# Mutating a nanobody against a Rhabditida globin domain

The starting design is a 116-residue nanobody (VHH) that rests its three CDRs and part of its framework against the helices of a GLOBIN domain-containing protein from Rhabditida.

The target sequence, possibly one domain of that protein: ETNHFSFQVFDDVITTVEEKPADVSDACSRLTSVGKMHRTKVSGMDGSQFQQMEEPFLHMISEVLQDRYNDKAENLFRKFYQFCLKYILEGFNS

The starting nanobody: EVQLVESGGGLVQAGGSLRLSCAASGSIDDVIFIGWYRQAPGKQRVVVASILLGSLEYYSNSVKGRFTISRDNAKNTVYLQMNSLKPEDTAVYYCWLFNFDGEVYWGQGTQVTVSS

Co-folded model of the target and the binder:
Amino acid sequence: ETNHFSFQVFDDVITTVEEKPADVSDACSRLTSVGKMHRTKVSGMDGSQFQQMEEPFLHMISEVLQDRYNDKAENLFRKFYQFCLKYILEGFNS
Amino acid sequence: EVQLVESGGGLVQAGGSLRLSCAASGSIDDVIFIGWYRQAPGKQRVVVASILLGSLEYYSNSVKGRFTISRDNAKNTVYLQMNSLKPEDTAVYYCWLFNFDGEVYWGQGTQVTVSS
């Protein structure tokens, strides 16, 4: 499901950094693999659908953060989504 | 390029407190992670505490309730308040940062020694 996909992306980055400090290439490779998996396993999907999930992702973050969700937090989580999306799309379009 | 300089380490008795500081040469406000790792002699470097996207704090189980991470964005400084210190906390503590360009920066570390 769409929200589950977004959580998996964040979990992969966070887990990689926590398990292997400073192994940024491994975190990026996991994101690329997510893109490749969706290309091969999700029928009918094109890359634009990953971009469309940014707003649902931010809505979920707003529910988690509640009163702590402000313009600054939104900007940082949006930038993080775009960071993850960059590597996912590299894998999807490969 | 970002330089990270830690300070505040030293020798302290068990049960004591220390506050570490990490001064960054650039903004710590616009980063994915900023935080602290530590490395005990002969061990791997492991996460102690971090701030994700300025909003979410993480603490390893061994330090929860005793350590507090905080930051002062105006000074580009992140802090680690270490209370109820134990000999097991003895290590070199490293400040680190992961930015939106996928770059990792480490400080040179500051020694913390907790005597029993």

Numbering runs sequentially along each chain, without an antibody scheme. All structures and binding outcomes here are computer predictions, not measurements.

The nanobody's I32, L53, F98 and F100 cover a hydrophobic patch around the target's L76, F77, F80 and F83. Its F33, L52 and W96 lie against the target's I14 and V17, while its D29 and D30 form salt bridges with the target's K72 and K79. Every mutation below is in the nanobody, and each variant is built on and compared with the incumbent, the best design so far.

## The edges of the interface

S55V in CDR2, together with G102A in CDR3, comes out ahead in the prediction. Serine 55 touches the target's L65; valine keeps that contact, reaches F77 and makes a backbone hydrogen bond to R68. Glycine 102 only grazes the target's V24 and F83, whereas alanine settles against F83, although the nanobody's V104 loses V24. A little extra nonpolar surface plausibly helps, but neither mutation can be credited alone. Both enter the incumbent.

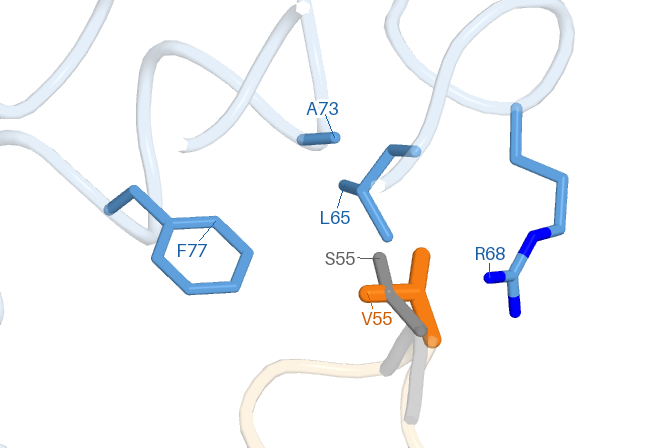
S55V beside the target's L65, R68, A73 and F77, with the old side chain gray, the new one orange and target residues blue. Dashes in these pictures mark polar contacts in a single prediction; the text follows the consensus of the predictions, so the two can differ.

E57T with N99D leaves predicted binding essentially unchanged. Position 57 in CDR2 has no lasting target contact with either residue, and position 99 in CDR3 merely brushes the target's F83 before and after. With so little at stake, a tie is unsurprising, and the incumbent stays.

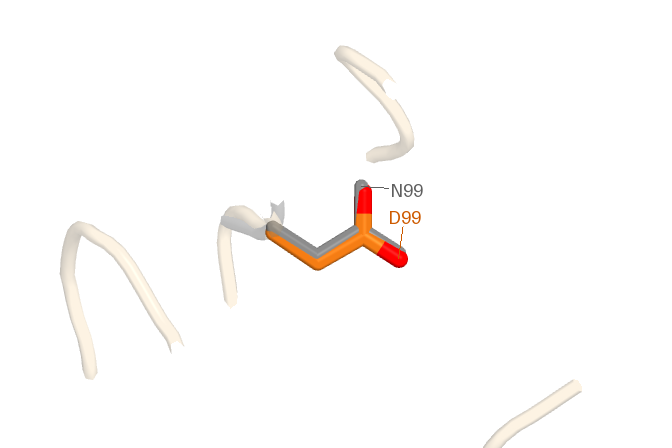
N99D, with no target residue close enough to be drawn.

D29L, in CDR1, also comes out level in the prediction. Leucine gives up the salt bridge to the target's K72 and just skims L76, while the nanobody's V104 regains V24. The bridge seems to contribute little, as is common for exposed charge pairs. The incumbent keeps D29.

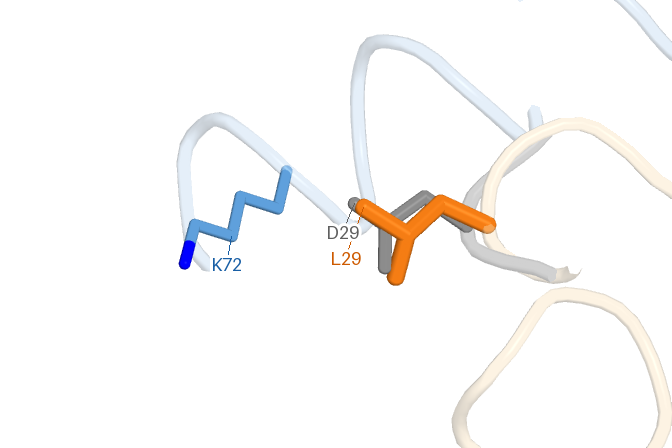
D29L next to the target's K72.

## CDR2 and CDR3 on the hydrophobic patch

L53Y with Y58F, both in CDR2, is predicted to bind far worse. In the incumbent, L53 nestles among the target's L76, F77 and F80, and Y58 leans on E18. The variant has no reliable placement, so its contacts cannot be read. Tyrosine may be too bulky at 53, but the hydroxyl lost at 58 could also matter.

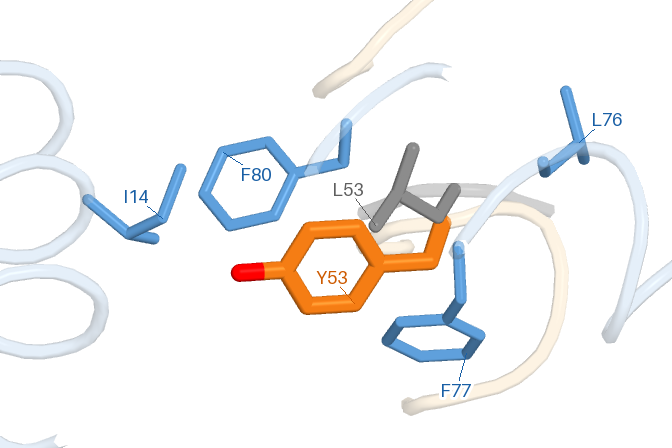
L53Y among the target's I14, L76, F77 and F80.

L53D alone comes out behind in the prediction. Aspartate still touches the target's L76 and F77 but loses F80, and new contacts from the nanobody's L52 and V104 do not compensate. The likely cost is a charge stripped of water among greasy side chains.

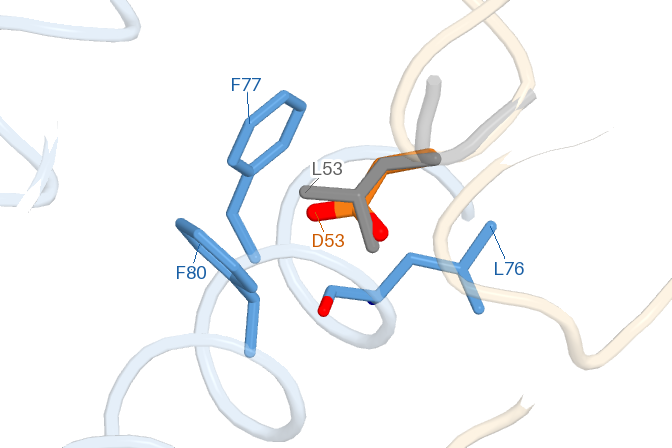
L53D against the target's L76, F77 and F80.

F98M with F100I, in CDR3, is predicted to diminish binding sharply. The incumbent's F98 spans the target's V17, V24 and F83, and its F100 lies across L76, K79 and F80. The variant cannot be positioned with confidence. Both replacements are hydrophobic, which suggests that ring size or shape matters at one or both sites.

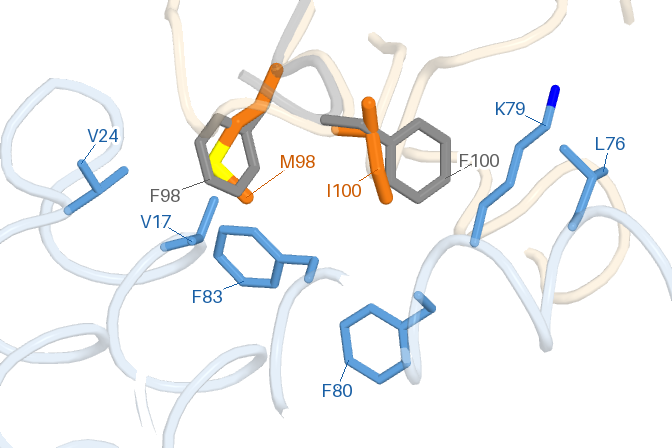
F98M and F100I with the target's V17, V24, L76, K79, F80 and F83.

## Charged contacts and the neighboring packing

Y58R is predicted to boost binding. Arginine keeps tyrosine's packing against the target's E18 and adds a salt bridge to it. That pairing of opposite charges probably explains the gain, which comes despite the loss of a hydrogen bond from framework Y37 to the backbone of the target's V17. R58 joins V55 and A102 in the incumbent.

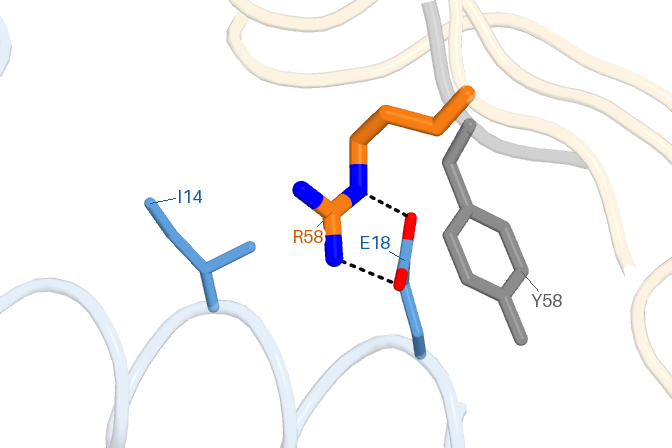
Y58R beside the target's I14 and E18.

D29E makes no appreciable difference to predicted binding. The longer acid retains the salt bridge to the target's K72 but no longer packs against it. As with leucine, the position looks forgiving, and D29 remains.

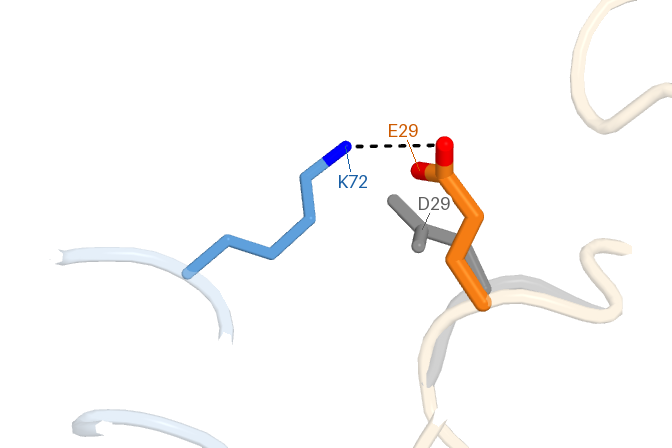
D29E near the target's K72.

D29N with L53R comes out far behind in the prediction. Asparagine removes the charge facing the target's K72, and arginine puts a long, charged side chain where leucine meets L76, F77 and F80. No dependable complex emerges. Since position 29 has already tolerated losing its charge, L53R is the likelier cause, though it is not tested alone.

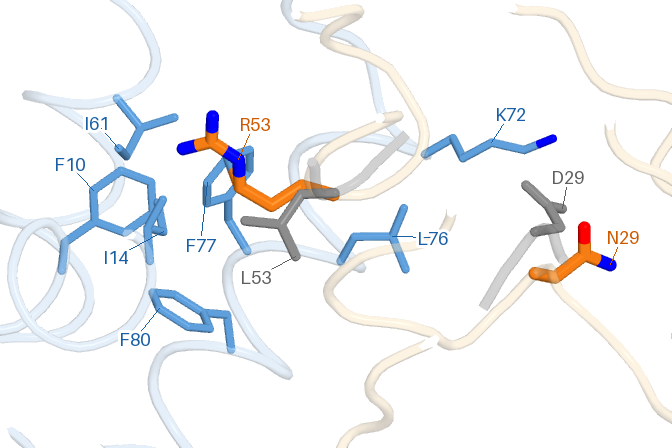
L53R and D29N with the target's F10, I14, I61, K72, L76, F77 and F80.

L53Q with W96V is predicted to bind much worse. Glutamine holds on to the target's F77 and F80 but loses L76. In CDR3, the small valine has no stable contact where tryptophan covers the target's V17 and P21, and the nanobody's F33 comes off I14 too. Hydrophobic packing thins in separate places, so either mutation or both could be responsible.

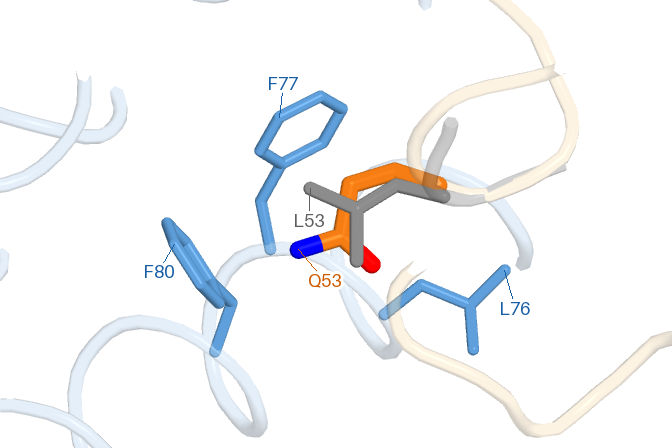
L53Q facing the target's L76, F77 and F80.

## Along CDR2

With L53I and E57D, the design falls behind in the prediction. Isoleucine touches the same target residues as leucine. In the current incumbent, however, E57 forms a salt bridge with the target's R68, which the shorter aspartate fails to make. That loss could explain the result, as could a poorer fit of isoleucine's branch near the backbone.

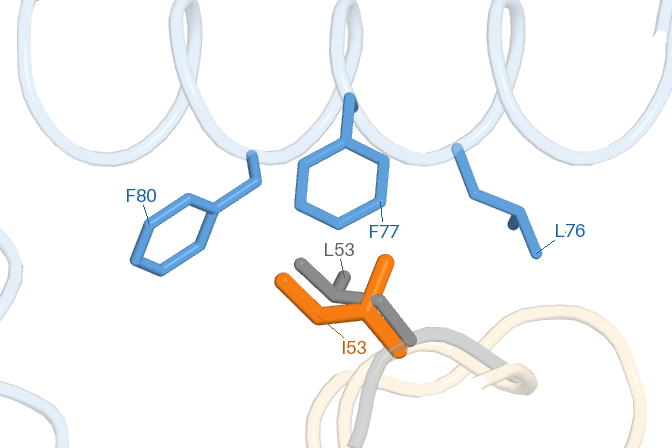
L53I with the target's L76, F77 and F80.

R58G is predicted to diminish binding. Without a side chain, position 58 loses both the packing and the salt bridge with the target's E18, and glycine may also loosen the backbone. This supports the idea that arginine's hold on E18 is useful.

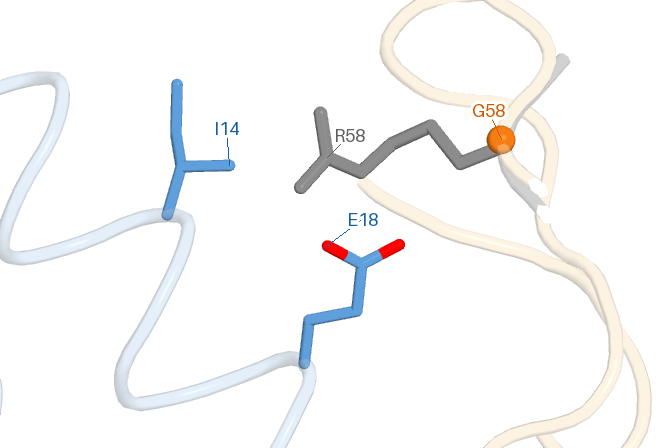
R58G near the target's I14 and E18.

L52I with L53V is predicted to bind worse. Position 52 still meets the target's I14, and position 53 still meets L76, F77 and F80, so the contacts do not explain the drop. These beta-branched residues may fill the space less well than leucine.

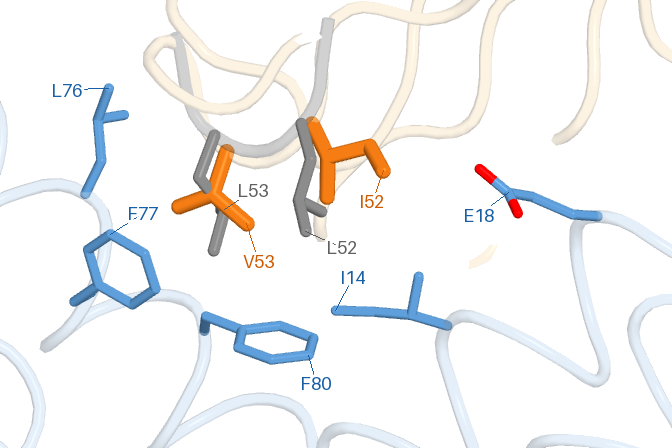
L52I and L53V with the target's I14, E18, L76, F77 and F80.

## Across the three loops

A102Y comes out well behind in the prediction, a large drop. Tyrosine touches the target's F83 as alanine does, but the nanobody's I32 and F98 both lose F83, and its W96 loses V17. The big ring appears to prop the interface open at its neighbors' expense.

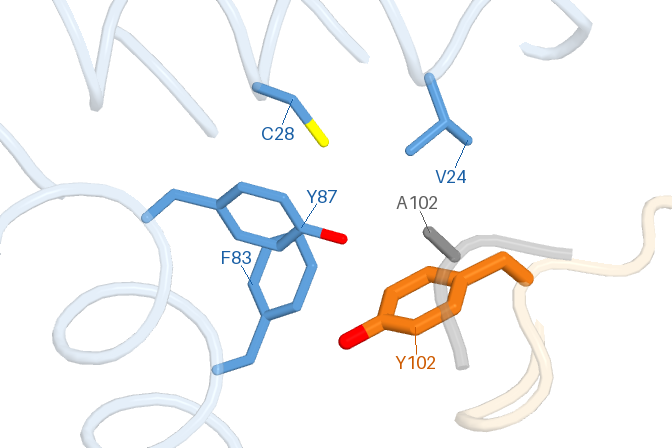
A102Y among the target's V24, C28, F83 and Y87.

For F33I with V55P, predicted binding is about the same. In CDR1, isoleucine keeps the target's I14 but gives up V17 and E18. Proline trades valine's contacts with L65, F77 and R68 for one with A73. The contacts do not account for the tie, and the mutations might offset each other. Neither is carried forward.

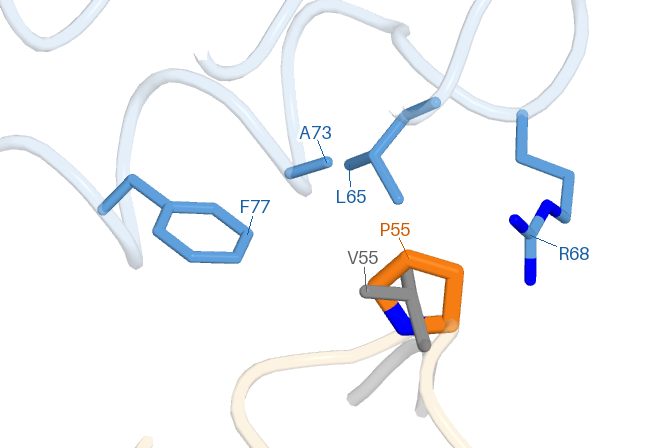
V55P beside the target's L65, R68, A73 and F77.

F100I on its own is predicted to bind far worse. It removes the ring lying across the target's L76, K79 and F80, and no trustworthy arrangement is found. Isoleucine probably cannot cover that broad surface. This mutation may be enough to explain the earlier drop with F98M, leaving methionine's own effect unknown.

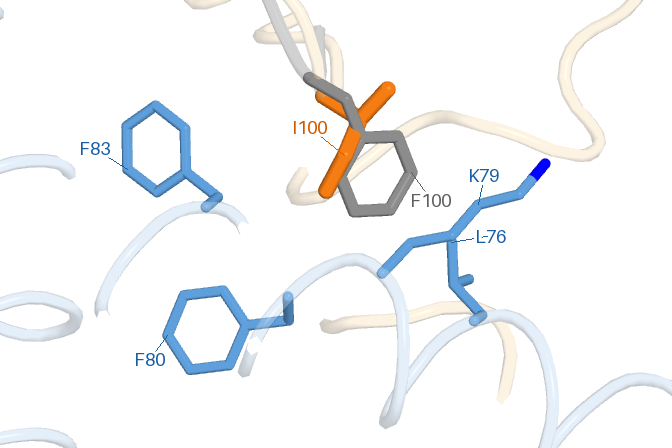
F100I with the target's L76, K79, F80 and F83.

## The final interface

The best design carries S55V, Y58R and G102A. It comes out far ahead of the start in the prediction, with moderate confidence in the modelled interface.

Its sequence: EVQLVESGGGLVQAGGSLRLSCAASGSIDDVIFIGWYRQAPGKQRVVVASILLGVLERYSNSVKGRFTISRDNAKNTVYLQMNSLKPEDTAVYYCWLFNFDAEVYWGQGTQVTVSS

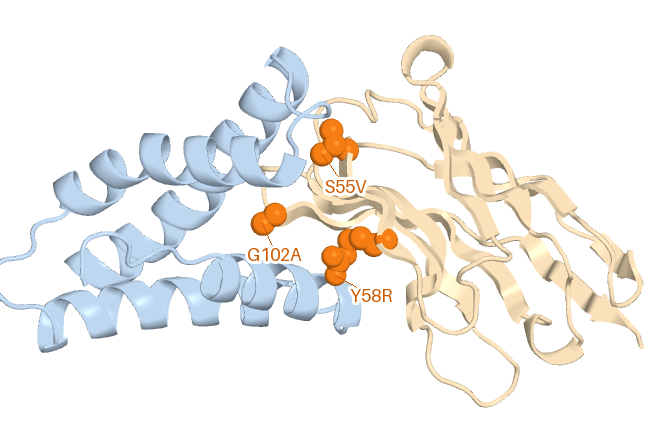
The final complex, with the target pale blue, the nanobody pale orange and side chains that differ from the start as orange spheres.

Against this target, the predictions favor well-fitted hydrophobic side chains on the L76, F77, F80 and F83 patch. The nanobody does best with phenylalanine at 100 and leucine at 53. Every variant replacing that leucine falls behind, although only aspartate is tested alone. L52, W96 and F98 are worth keeping, on the weaker evidence of paired mutations.

Around that core, the predictions favor arginine at 58 to pair with the target's E18, and the modest nonpolar combination of V55 and A102. E57 may help by reaching the target's R68, while position 29 is tolerant. Avoid charge at 53, losing the ring at 100, removing the side chain at 58, and a bulky residue at 102.